User: The target is an autophagy-related protein from Amblyomma, possibly one domain of it. Its sequence: MSTAEARSFKEQRSLASRKEEVTSIRRRFPSKVPVIVERYAKEKNLPLLDKTKFLVPQELTMSQFVSIVRNRLQISACQSFYLLVDNRSMANLSKTLSDVYAECHDEDGFLYITYASQEMFGV
The binder is a nanobody, numbered sequentially along the chain. The starting sequence: QVQLVESGGGLVQAEGSLRLSCLVSGDIFSTASLGWYRQAPGKQREFVARILSDGLTYYADSVRGRFTISKDNSKKTLYLQMGSLQPEDTAVYYCRLKSDGRYWGQGTQVTVSS

The two are predicted to dock like this:
Amino acid sequence: MSTAEARSFKEQRSLASRKEEVTSIRRRFPSKVPVIVERYAKEKNLPLLDKTKFLVPQELTMSQFVSIVRNRLQISACQSFYLLVDNRSMANLSKTLSDVYAECHDEDGFLYITYASQEMFGV
Amino acid sequence: QVQLVESGGGLVQAEGSLRLSCLVSGDIFSTASLGWYRQAPGKQREFVARILSDGLTYYADSVRGRFTISKDNSKKTLYLQMGSLQPEDTAVYYCRLKSDGRYWGQGTQVTVSS
Repeated sequence: MSTAEARSFKEQRSLASRKEEVTSIRRRFPSKVPVIVERYAKEKNLPLLDKTKFLVPQELTMSQFVSIVRNRLQISACQSFYLLVDNRSMANLSKTLSDVYAECHDEDGFLYITYASQEMFGV
Repeated sequence: QVQLVESGGGLVQAEGSLRLSCLVSGDIFSTASLGWYRQAPGKQREFVARILSDGLTYYADSVRGRFTISKDNSKKTLYLQMGSLQPEDTAVYYCRLKSDGRYWGQGTQVTVSS
């Protein structure tokens, strides 16, 4: 059912459960950043990822992460692809995941990233 | 509406200290994520420090160990204690509040002389 499959990670799990999961992940993998990657809800041109949770090396740049997600989606080089943090396209892709995490992670401890085929500005 | 007013900036010598304050109007202070950003001339605005509603703090690598972010919910005031200041810390410092939207102060100038 599309509505059930469209439920976000936050809609599936309580805040307390998400915080506990992050605490466990950070304890077991201190050099990794816990990231939730989801398709923009209104996206029509990009497929769903086969997984939503990523443990990403903290020194990886956002540009390198874009490449990883593009490759996992198996989309052509001609297809427009953007990662959104805080519902905005990233202006500086040379930032590391560590830098982005410190600035932008959710109160539950996950960094939420949305992907879309159209660039999002404002807010 | 939400308004943010920074104060405490000024001229200080290298290795000196300053304390910035950000007074926030509105009822969302205690439940919001609060932070400090800075912008030097000709550069992009960069993250400095953030404090979550539950009190957890995060810092940019360039300021870790030298700067301390804190808040006082009763005074609706966000603080940045800056120590071991260097000329590279010279910038306009902005207070930010994040809830459903992003709110910025007008900034306060910090100048560190060598």
Every structure and every verdict on binding here comes from computer modelling, not from an experiment. Round one combines p.Arg50Gln and p.Leu52Ile in CDR2 with p.Arg96Ile in CDR3. How does it compare with the parent, the best design so far?

Expert: Predicted binding is much weaker, so the parent stays. In the parent, Arg50's side chain hydrogen-bonds to the target's backbone at Ala102, Glu103 and His105 and to the His105 side chain, while Leu52 packs against target Glu107. Arg96 has no steady contact. The variant gives no docking the model trusts, so its new contacts can't be read. Gln probably can't replace Arg's broad, charged hydrogen-bonding group, though the three edits aren't separated.

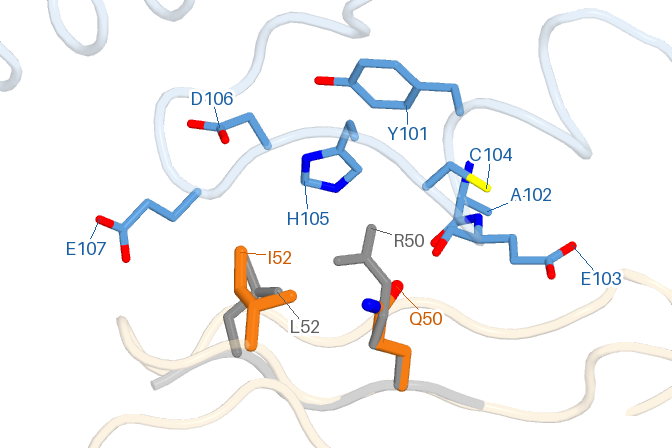
The old (gray) and new (orange) side chains of p.Arg50Gln and p.Leu52Ile, laid onto the parent's pose, near target residues (blue) including Ala102, Glu103, His105 and Glu107. Each close-up shows one of several predicted models, with close polar atoms joined by dashes; a bond that most other predictions lack is treated as absent in the text.

User: Next is a single edit in CDR2, p.Ser53Asp. What does a negative charge do there?

Expert: It underperforms in silico by a wide margin, and Ser53 is kept. In the parent, Ser53 only grazes target Glu107. With Asp there, the model no longer settles on a reliable interface. The likely reason is repulsion, since the edit brings a negative charge towards a residue that is already negative.

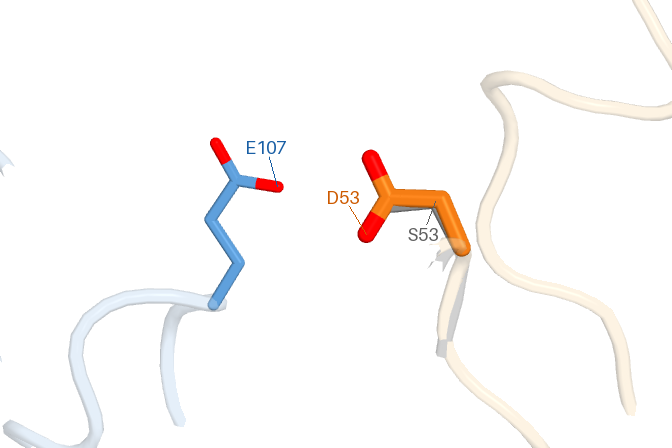
p.Ser53Asp laid onto the parent's pose, with target Glu107.

User: Round three returns to CDR2 with p.Arg50Lys, p.Leu52Pro and p.Asp54Asn. Lys at least keeps the positive charge. Is that enough?

Expert: Not in this combination: predicted binding is far weaker and the parent is unchanged. Before the edits, Arg50 holds its hydrogen bonds around target Ala102 to His105, Leu52 packs on Glu107, and Asp54 forms a salt bridge with target Lys19. Afterwards no dependable pose remains. Lys has a smaller hydrogen-bonding group than Arg, and Asn gives up Asp54's charge; either could contribute, but the round can't say which edit matters most.

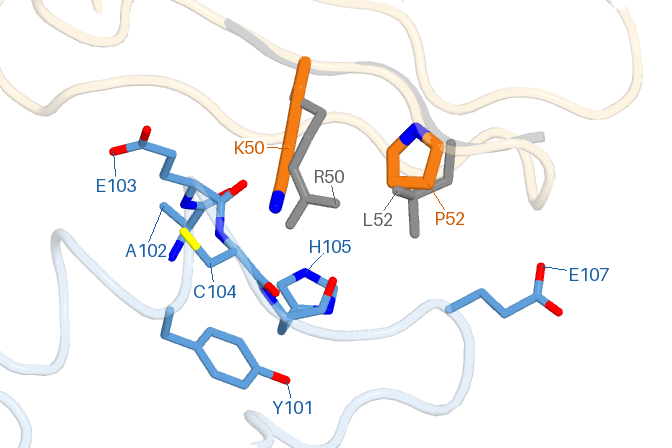
p.Arg50Lys and p.Leu52Pro laid onto the parent's pose, with target residues including Ala102, Glu103, His105 and Glu107.

User: Now p.Tyr59Trp alone, at the far end of CDR2, where Tyr59 has no steady contact with the target. Does it change anything?

Expert: It outperforms the parent in silico, so p.Tyr59Trp is carried forward. The new Trp59 makes only a glancing contact with target Ala102. A larger aromatic surface may help a little, but so slight a contact doesn't really explain the gain.

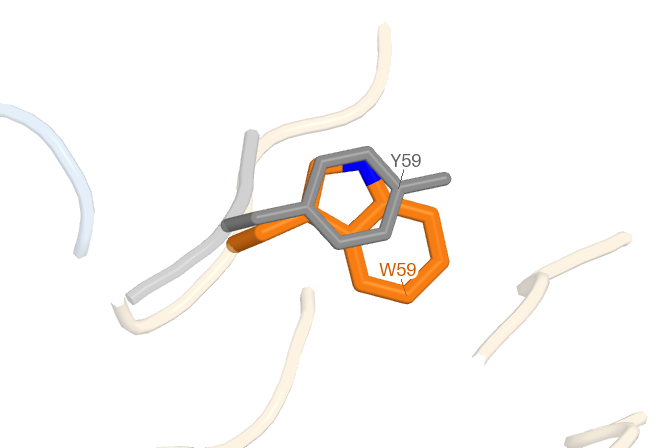
p.Tyr59Trp, with no target residue close enough to be drawn.

User: On that new parent, round five joins p.Thr31Tyr in CDR1 to p.Ser53Tyr and p.Asp54Trp in CDR2. What do three large aromatics do?

Expert: Predicted binding drops sharply, and the parent stays. In this parent Ser53 hydrogen-bonds to target Glu107 through both its backbone and its side chain, and Asp54 pairs with target Lys19. Thr31 has no steady contact. The variant yields no trustworthy pose. Tyr and Trp are far bulkier than the residues they replace, and Trp54 also lacks the negative charge that suits Lys19, so crowding and lost charge are both plausible.

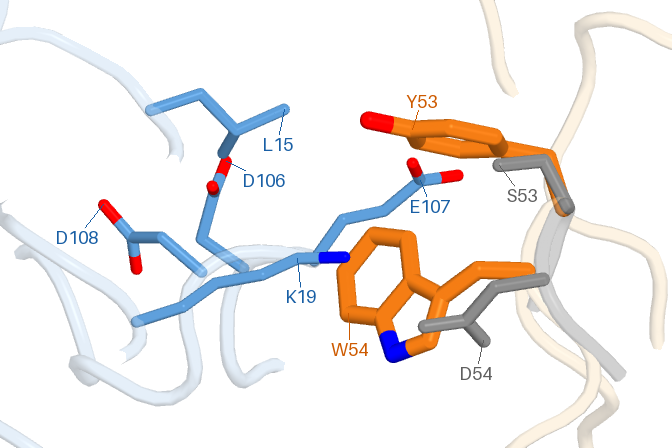
p.Ser53Tyr and p.Asp54Trp laid onto the parent's pose, with target residues including Lys19 and Glu107.

User: Round six keeps p.Ser53Tyr but pairs it with two CDR3 edits, p.Lys98His and p.Arg102Asp. How does that fare?

Expert: It falls far behind the parent in silico, and none of it is kept. Lys98 forms a salt bridge with target Asp86, and Arg102 hydrogen-bonds to the backbone of Asp86 while packing on Asp86 and Arg88. Once edited, the complex has no convincing predicted arrangement. The CDR3 edits strip positive charge from around an acidic residue, and Asp102 even adds a negative one, which probably hurts. Tyr53's share is unknown.

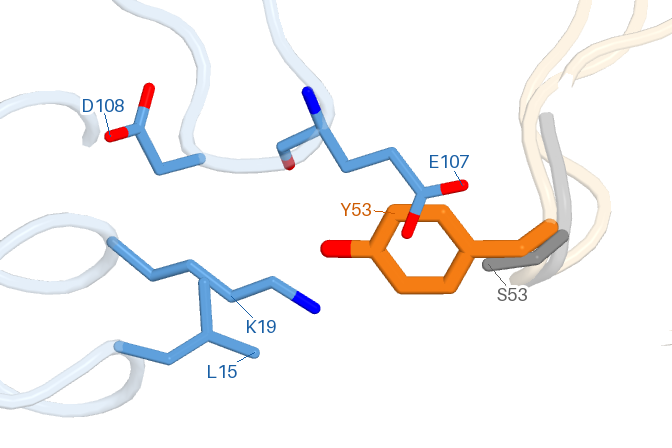
p.Ser53Tyr laid onto the parent's pose, with target residues including Lys19 and Glu107.

User: Then p.Arg50Thr and p.Leu52Thr in CDR2, with p.Arg102His in CDR3. Can smaller polar side chains hold the interface?

Expert: The model says no: predicted binding is much weaker, and the parent remains. This round touches three contact residues at once: Arg50 at target Ala102 to His105, Leu52 at Glu107, and Arg102 at Asp86 and Arg88. No interface is predicted with confidence afterwards. Thr is too short to reach as Arg50 does and less greasy than Leu52, a reasonable though unseparated explanation.

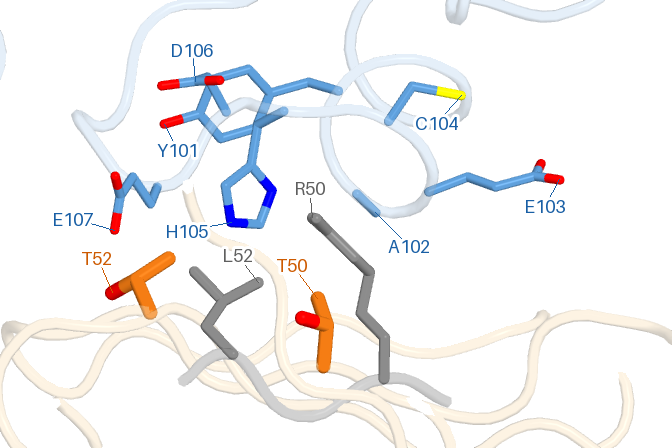
p.Arg50Thr and p.Leu52Thr, with target residues including Ala102, Glu103, His105 and Glu107.

User: A single edit in CDR1 now, p.Ser33Tyr. Ser33 sits at the edge of target Glu107. Is there room for an aromatic ring?

Expert: Apparently not. The edit underperforms the parent in silico by a large margin, so Ser33 stays. Its light touch on Glu107 looks minor, yet the Tyr variant loses any reliable pose. Since this edit stands alone, the drop belongs to it, and the much greater size of Tyr is the likeliest cause.

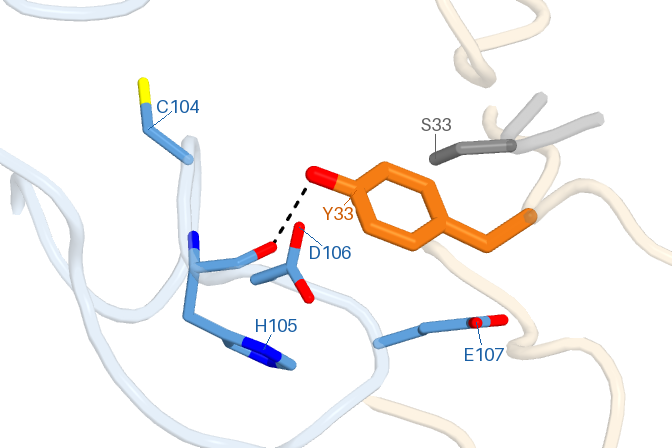
p.Ser33Tyr, with target residues Cys104, His105, Asp106 and Glu107.

User: Round nine changes p.Arg50Asn and p.Ser53Arg in CDR2 and p.Arg102Ser in CDR3. Arg53 would bring a positive charge towards Glu107. Does that compensate?

Expert: Not here; predicted binding is far weaker and the parent is retained. Arg50's hydrogen bonds, Ser53's pair with target Glu107 and Arg102's contacts at Asp86 are all put at risk, and the model finds no pose it can stand behind. Asn50 and Ser102 are both short and uncharged, so they probably can't do what the two Arg residues did. Arg53 can't be judged on its own from this.

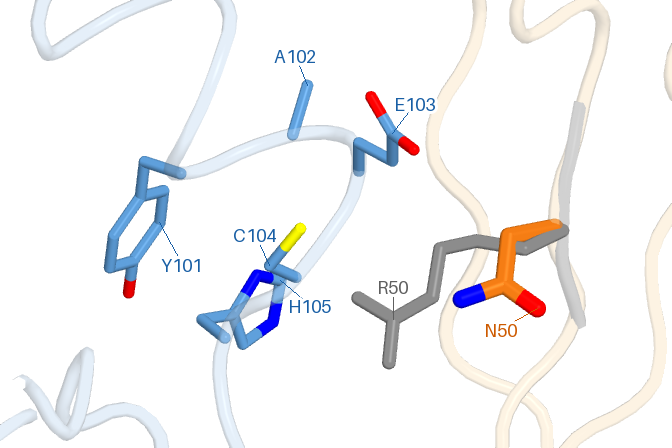
p.Arg50Asn laid onto the parent's pose, with target residues Tyr101, Ala102, Glu103, Cys104 and His105.

User: Next, p.Leu56Phe and p.Trp59Tyr in CDR2, the second restoring the original residue, plus p.Arg102Tyr in CDR3. Where does that land?

Expert: Well below the parent in silico, so Trp59 and Arg102 both stay. Leu56 has no steady contact and Trp59 only brushes target Ala102, whereas Arg102 is firmly engaged with Asp86 and Arg88. The edited complex has no reliable pose. Losing Arg102's positive charge beside Asp86 is the most natural suspect, but the round doesn't prove it.

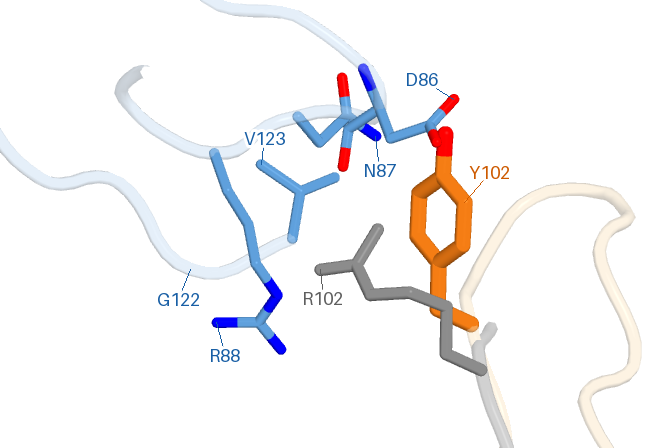
p.Arg102Tyr, with target residues Asp86, Asn87, Arg88, Gly122 and Val123.

User: Round eleven is p.Leu52His and p.Asp54Tyr in CDR2 with p.Arg96Asn in CDR3. What happens?

Expert: Predicted binding is much weaker again, and the parent holds. Leu52 packs on target Glu107, Asp54 pairs with Lys19, and Arg96 only skims Asp86. None of these contacts can be followed into the variant, whose pose is not credible. Tyr54 lacks the charge that attracts Lys19, and His52 is more polar than Leu, so either change may contribute.

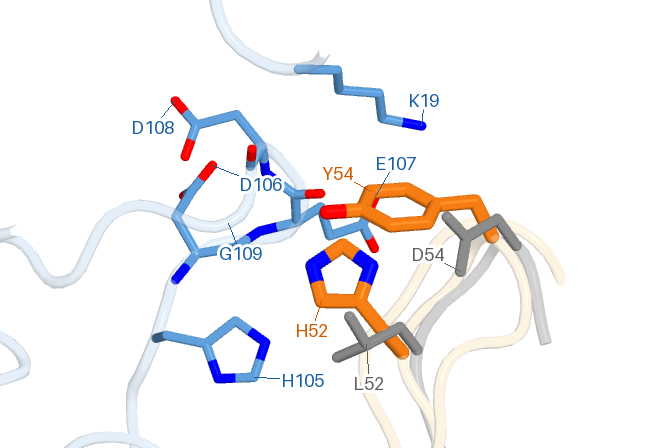
p.Leu52His and p.Asp54Tyr laid onto the parent's pose, with target residues including Lys19, His105 and Glu107.

User: Now p.Ala32Asn in CDR1 with p.Leu52Phe and p.Tyr58Ile in CDR2. Both CDR2 replacements are still greasy. Does that suffice?

Expert: It doesn't in this trio, which trails the parent in silico by a wide margin; nothing is carried forward. Ala32 barely meets target Glu107, and Leu52 packs on it. Tyr58 packs on target Ala102 and His105 and hydrogen-bonds to His105. No firm pose survives. Ile58 has neither an aromatic ring nor a hydroxyl, a likely loss, but the other edits blur the picture.

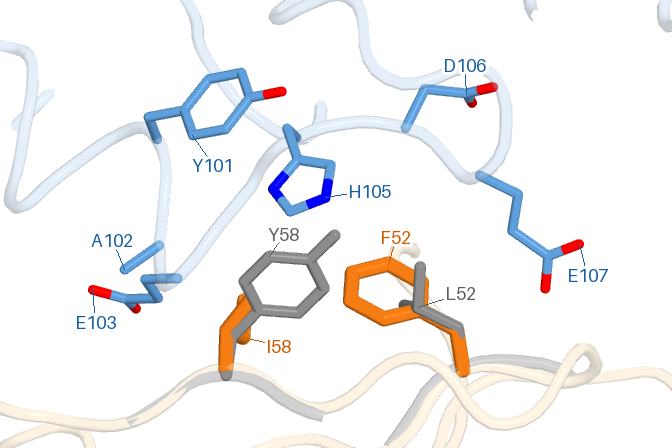
p.Leu52Phe and p.Tyr58Ile laid onto the parent's pose, with target residues including Ala102, His105 and Glu107.

User: Round thirteen tests p.Ala32Asn by itself. Does it account for that result?

Expert: It seems not to: alone, it performs about the same as the parent. It isn't adopted, so Ala32 stays. Asn32 keeps the same faint contact with target Glu107, which fits the flat outcome. Suspicion in the previous round therefore shifts towards Phe52, Ile58 or the combination.

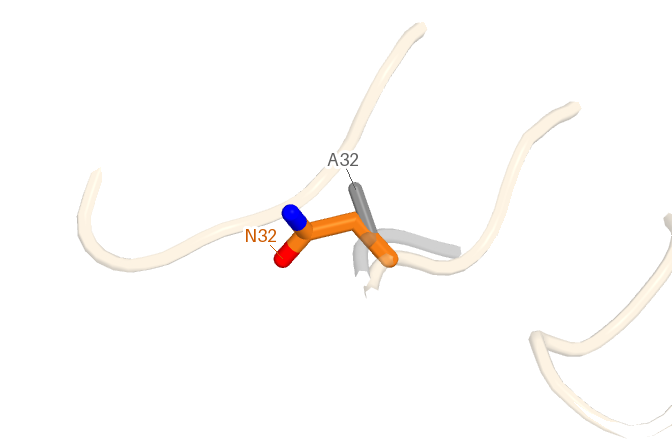
p.Ala32Asn, with no target residue close enough to be drawn.

User: Then p.Ala32His, p.Leu52Ser and p.Tyr58Val together. How do they do?

Expert: Predicted binding is far weaker, and the parent is unchanged. Leu52's packing on target Glu107 and Tyr58's contacts with Ala102 and His105 are again the established ones at stake, and again no solid pose emerges. Val58, like Ile58 before it, is not aromatic, which may matter beside His105. The round can't divide the blame between positions.

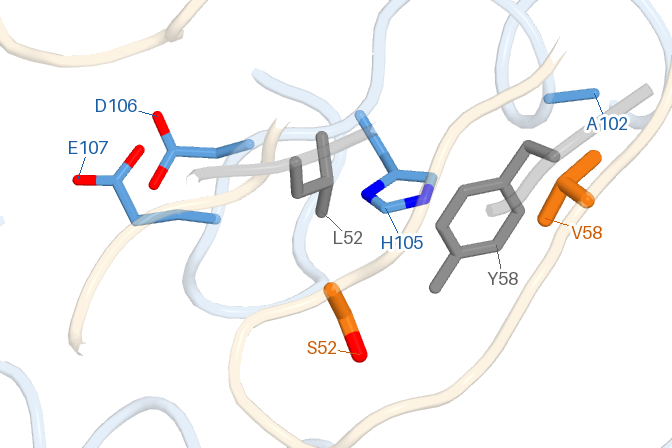
p.Tyr58Val and p.Leu52Ser, with target residues Ala102, His105, Asp106 and Glu107.

User: Round fifteen stays within CDR2: p.Ser53Thr, p.Tyr58Trp and p.Trp59Phe. Does keeping the character of each residue help?

Expert: Yes, predicted binding is stronger, and all three edits are carried forward. Thr53 keeps both hydrogen bonds to target Glu107 and now packs on it too. Trp58 keeps its contacts with Ala102 and His105 and adds Tyr101. Phe59 still just brushes Ala102. Arg50 gains packing on His105, while Lys98 loses its packing on Asp86. The larger aromatic surface at 58 may help, though the three edits share the credit.

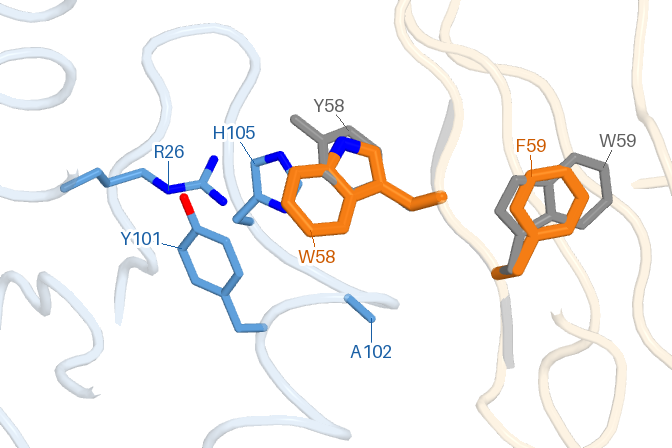
p.Tyr58Trp and p.Trp59Phe, with target residues Arg26, Tyr101, Ala102 and His105.

User: On that parent, round sixteen makes p.Ile28Thr and p.Ala32Ser in CDR1 and p.Leu56Ser in CDR2. None of the original residues has a steady contact. Does it matter?

Expert: It matters a great deal in the model: the trio outperforms the parent by a large margin and is carried forward. Yet the new residues have no steady target contact either, so the interface doesn't explain the gain. All three replacements carry a polar hydroxyl, which may suit exposed loops, but that is only a guess, and no single edit can be credited.

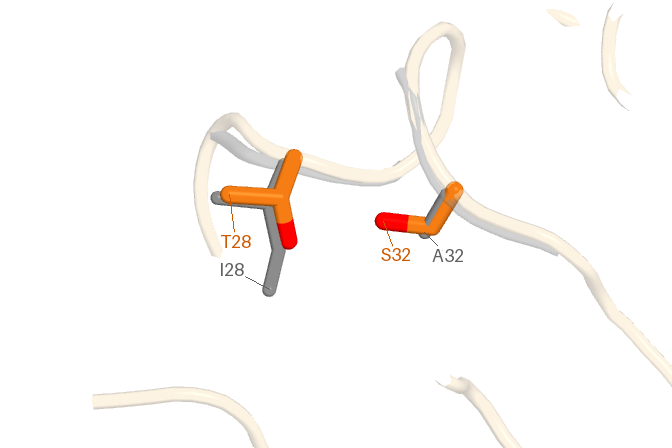
p.Ile28Thr and p.Ala32Ser, with no target residue close enough to be drawn.

User: Round seventeen is p.Leu52Ser alone, on this newest parent. Is Leu52 really needed?

Expert: The predictions suggest so: the edit underperforms by a wide margin, and Leu52 stays. Ser52 loses the packing on target Glu107. Nearby, Thr53 loses both hydrogen bonds to Glu107, and Arg50 no longer packs on Cys104. Ser is probably too small and polar to fill Leu's place, and here the drop can be assigned to this one edit.

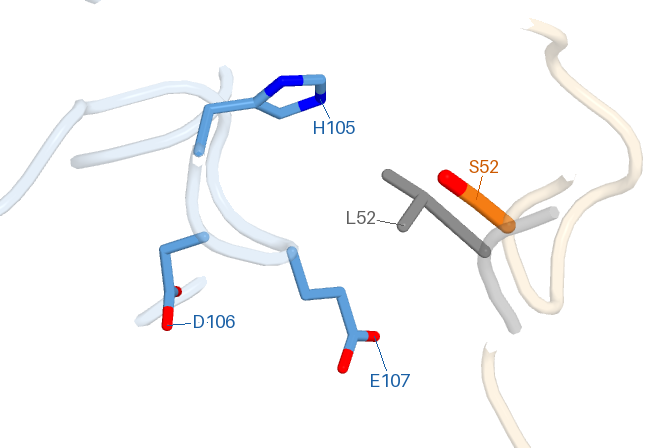
p.Leu52Ser, with target residues His105, Asp106 and Glu107.

User: Which design leads after all of that?

Expert: The one from round sixteen, predicted to bind far better than the start. It carries p.Ile28Thr, p.Ala32Ser, p.Ser53Thr, p.Leu56Ser, p.Tyr58Trp and p.Tyr59Phe. Its sequence: QVQLVESGGGLVQAEGSLRLSCLVSGDTFSTSSLGWYRQAPGKQREFVARILTDGSTWFADSVRGRFTISKDNSKKTLYLQMGSLQPEDTAVYYCRLKSDGRYWGQGTQVTVSS

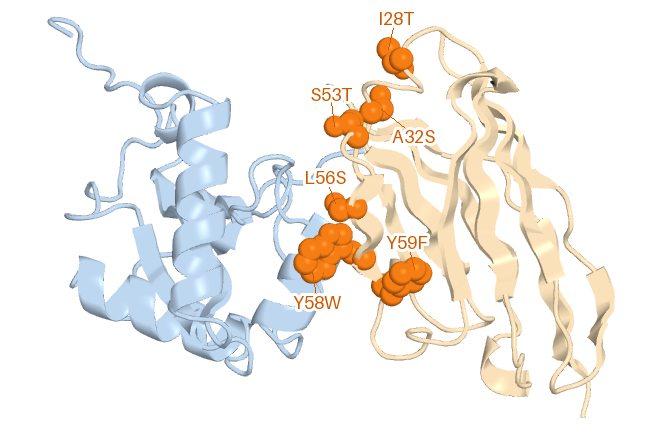
The whole final complex, with the target in pale blue, the binder in pale orange, and the side chains that differ from the start as orange spheres.

User: So what does this target want from a binder?

Expert: The predictions favor a CDR2 centered on the target's stretch from Tyr101 to Glu107. Position 50 looks best as Arg, which hydrogen-bonds to the backbone there; Gln, Lys, Thr and Asn all did poorly, though always alongside other edits. Position 52 favors Leu. Ser fails there on its own, while Ile, Pro, Thr, His and Phe were only seen in losing combinations.

Position 53 favors a small, neutral residue with a hydroxyl, Ser or Thr, next to Glu107. Asp is clearly disfavored, and Tyr and Arg fared badly in company. Position 58 favors an aromatic, Tyr or Trp, over Ile or Val, again judged only in combinations. Position 59 has also stayed aromatic in every design tried, with little contact to show for it.

In CDR3, positive charge suits Asp86: Lys98 and Arg102 both pair with it in the final model, and every round replacing Arg102 lost ground, never by that edit alone. Asp54 is less certain. Its replacements all came in losing groups, but in the final model it no longer pairs with Lys19 and sits near the like-charged Glu107.

What to avoid is extra negative charge facing Glu107, and bulk at position 33, where Tyr alone was costly. Away from the contacts, polar residues at 28, 32 and 56 are favored as a set, for reasons the interface doesn't reveal.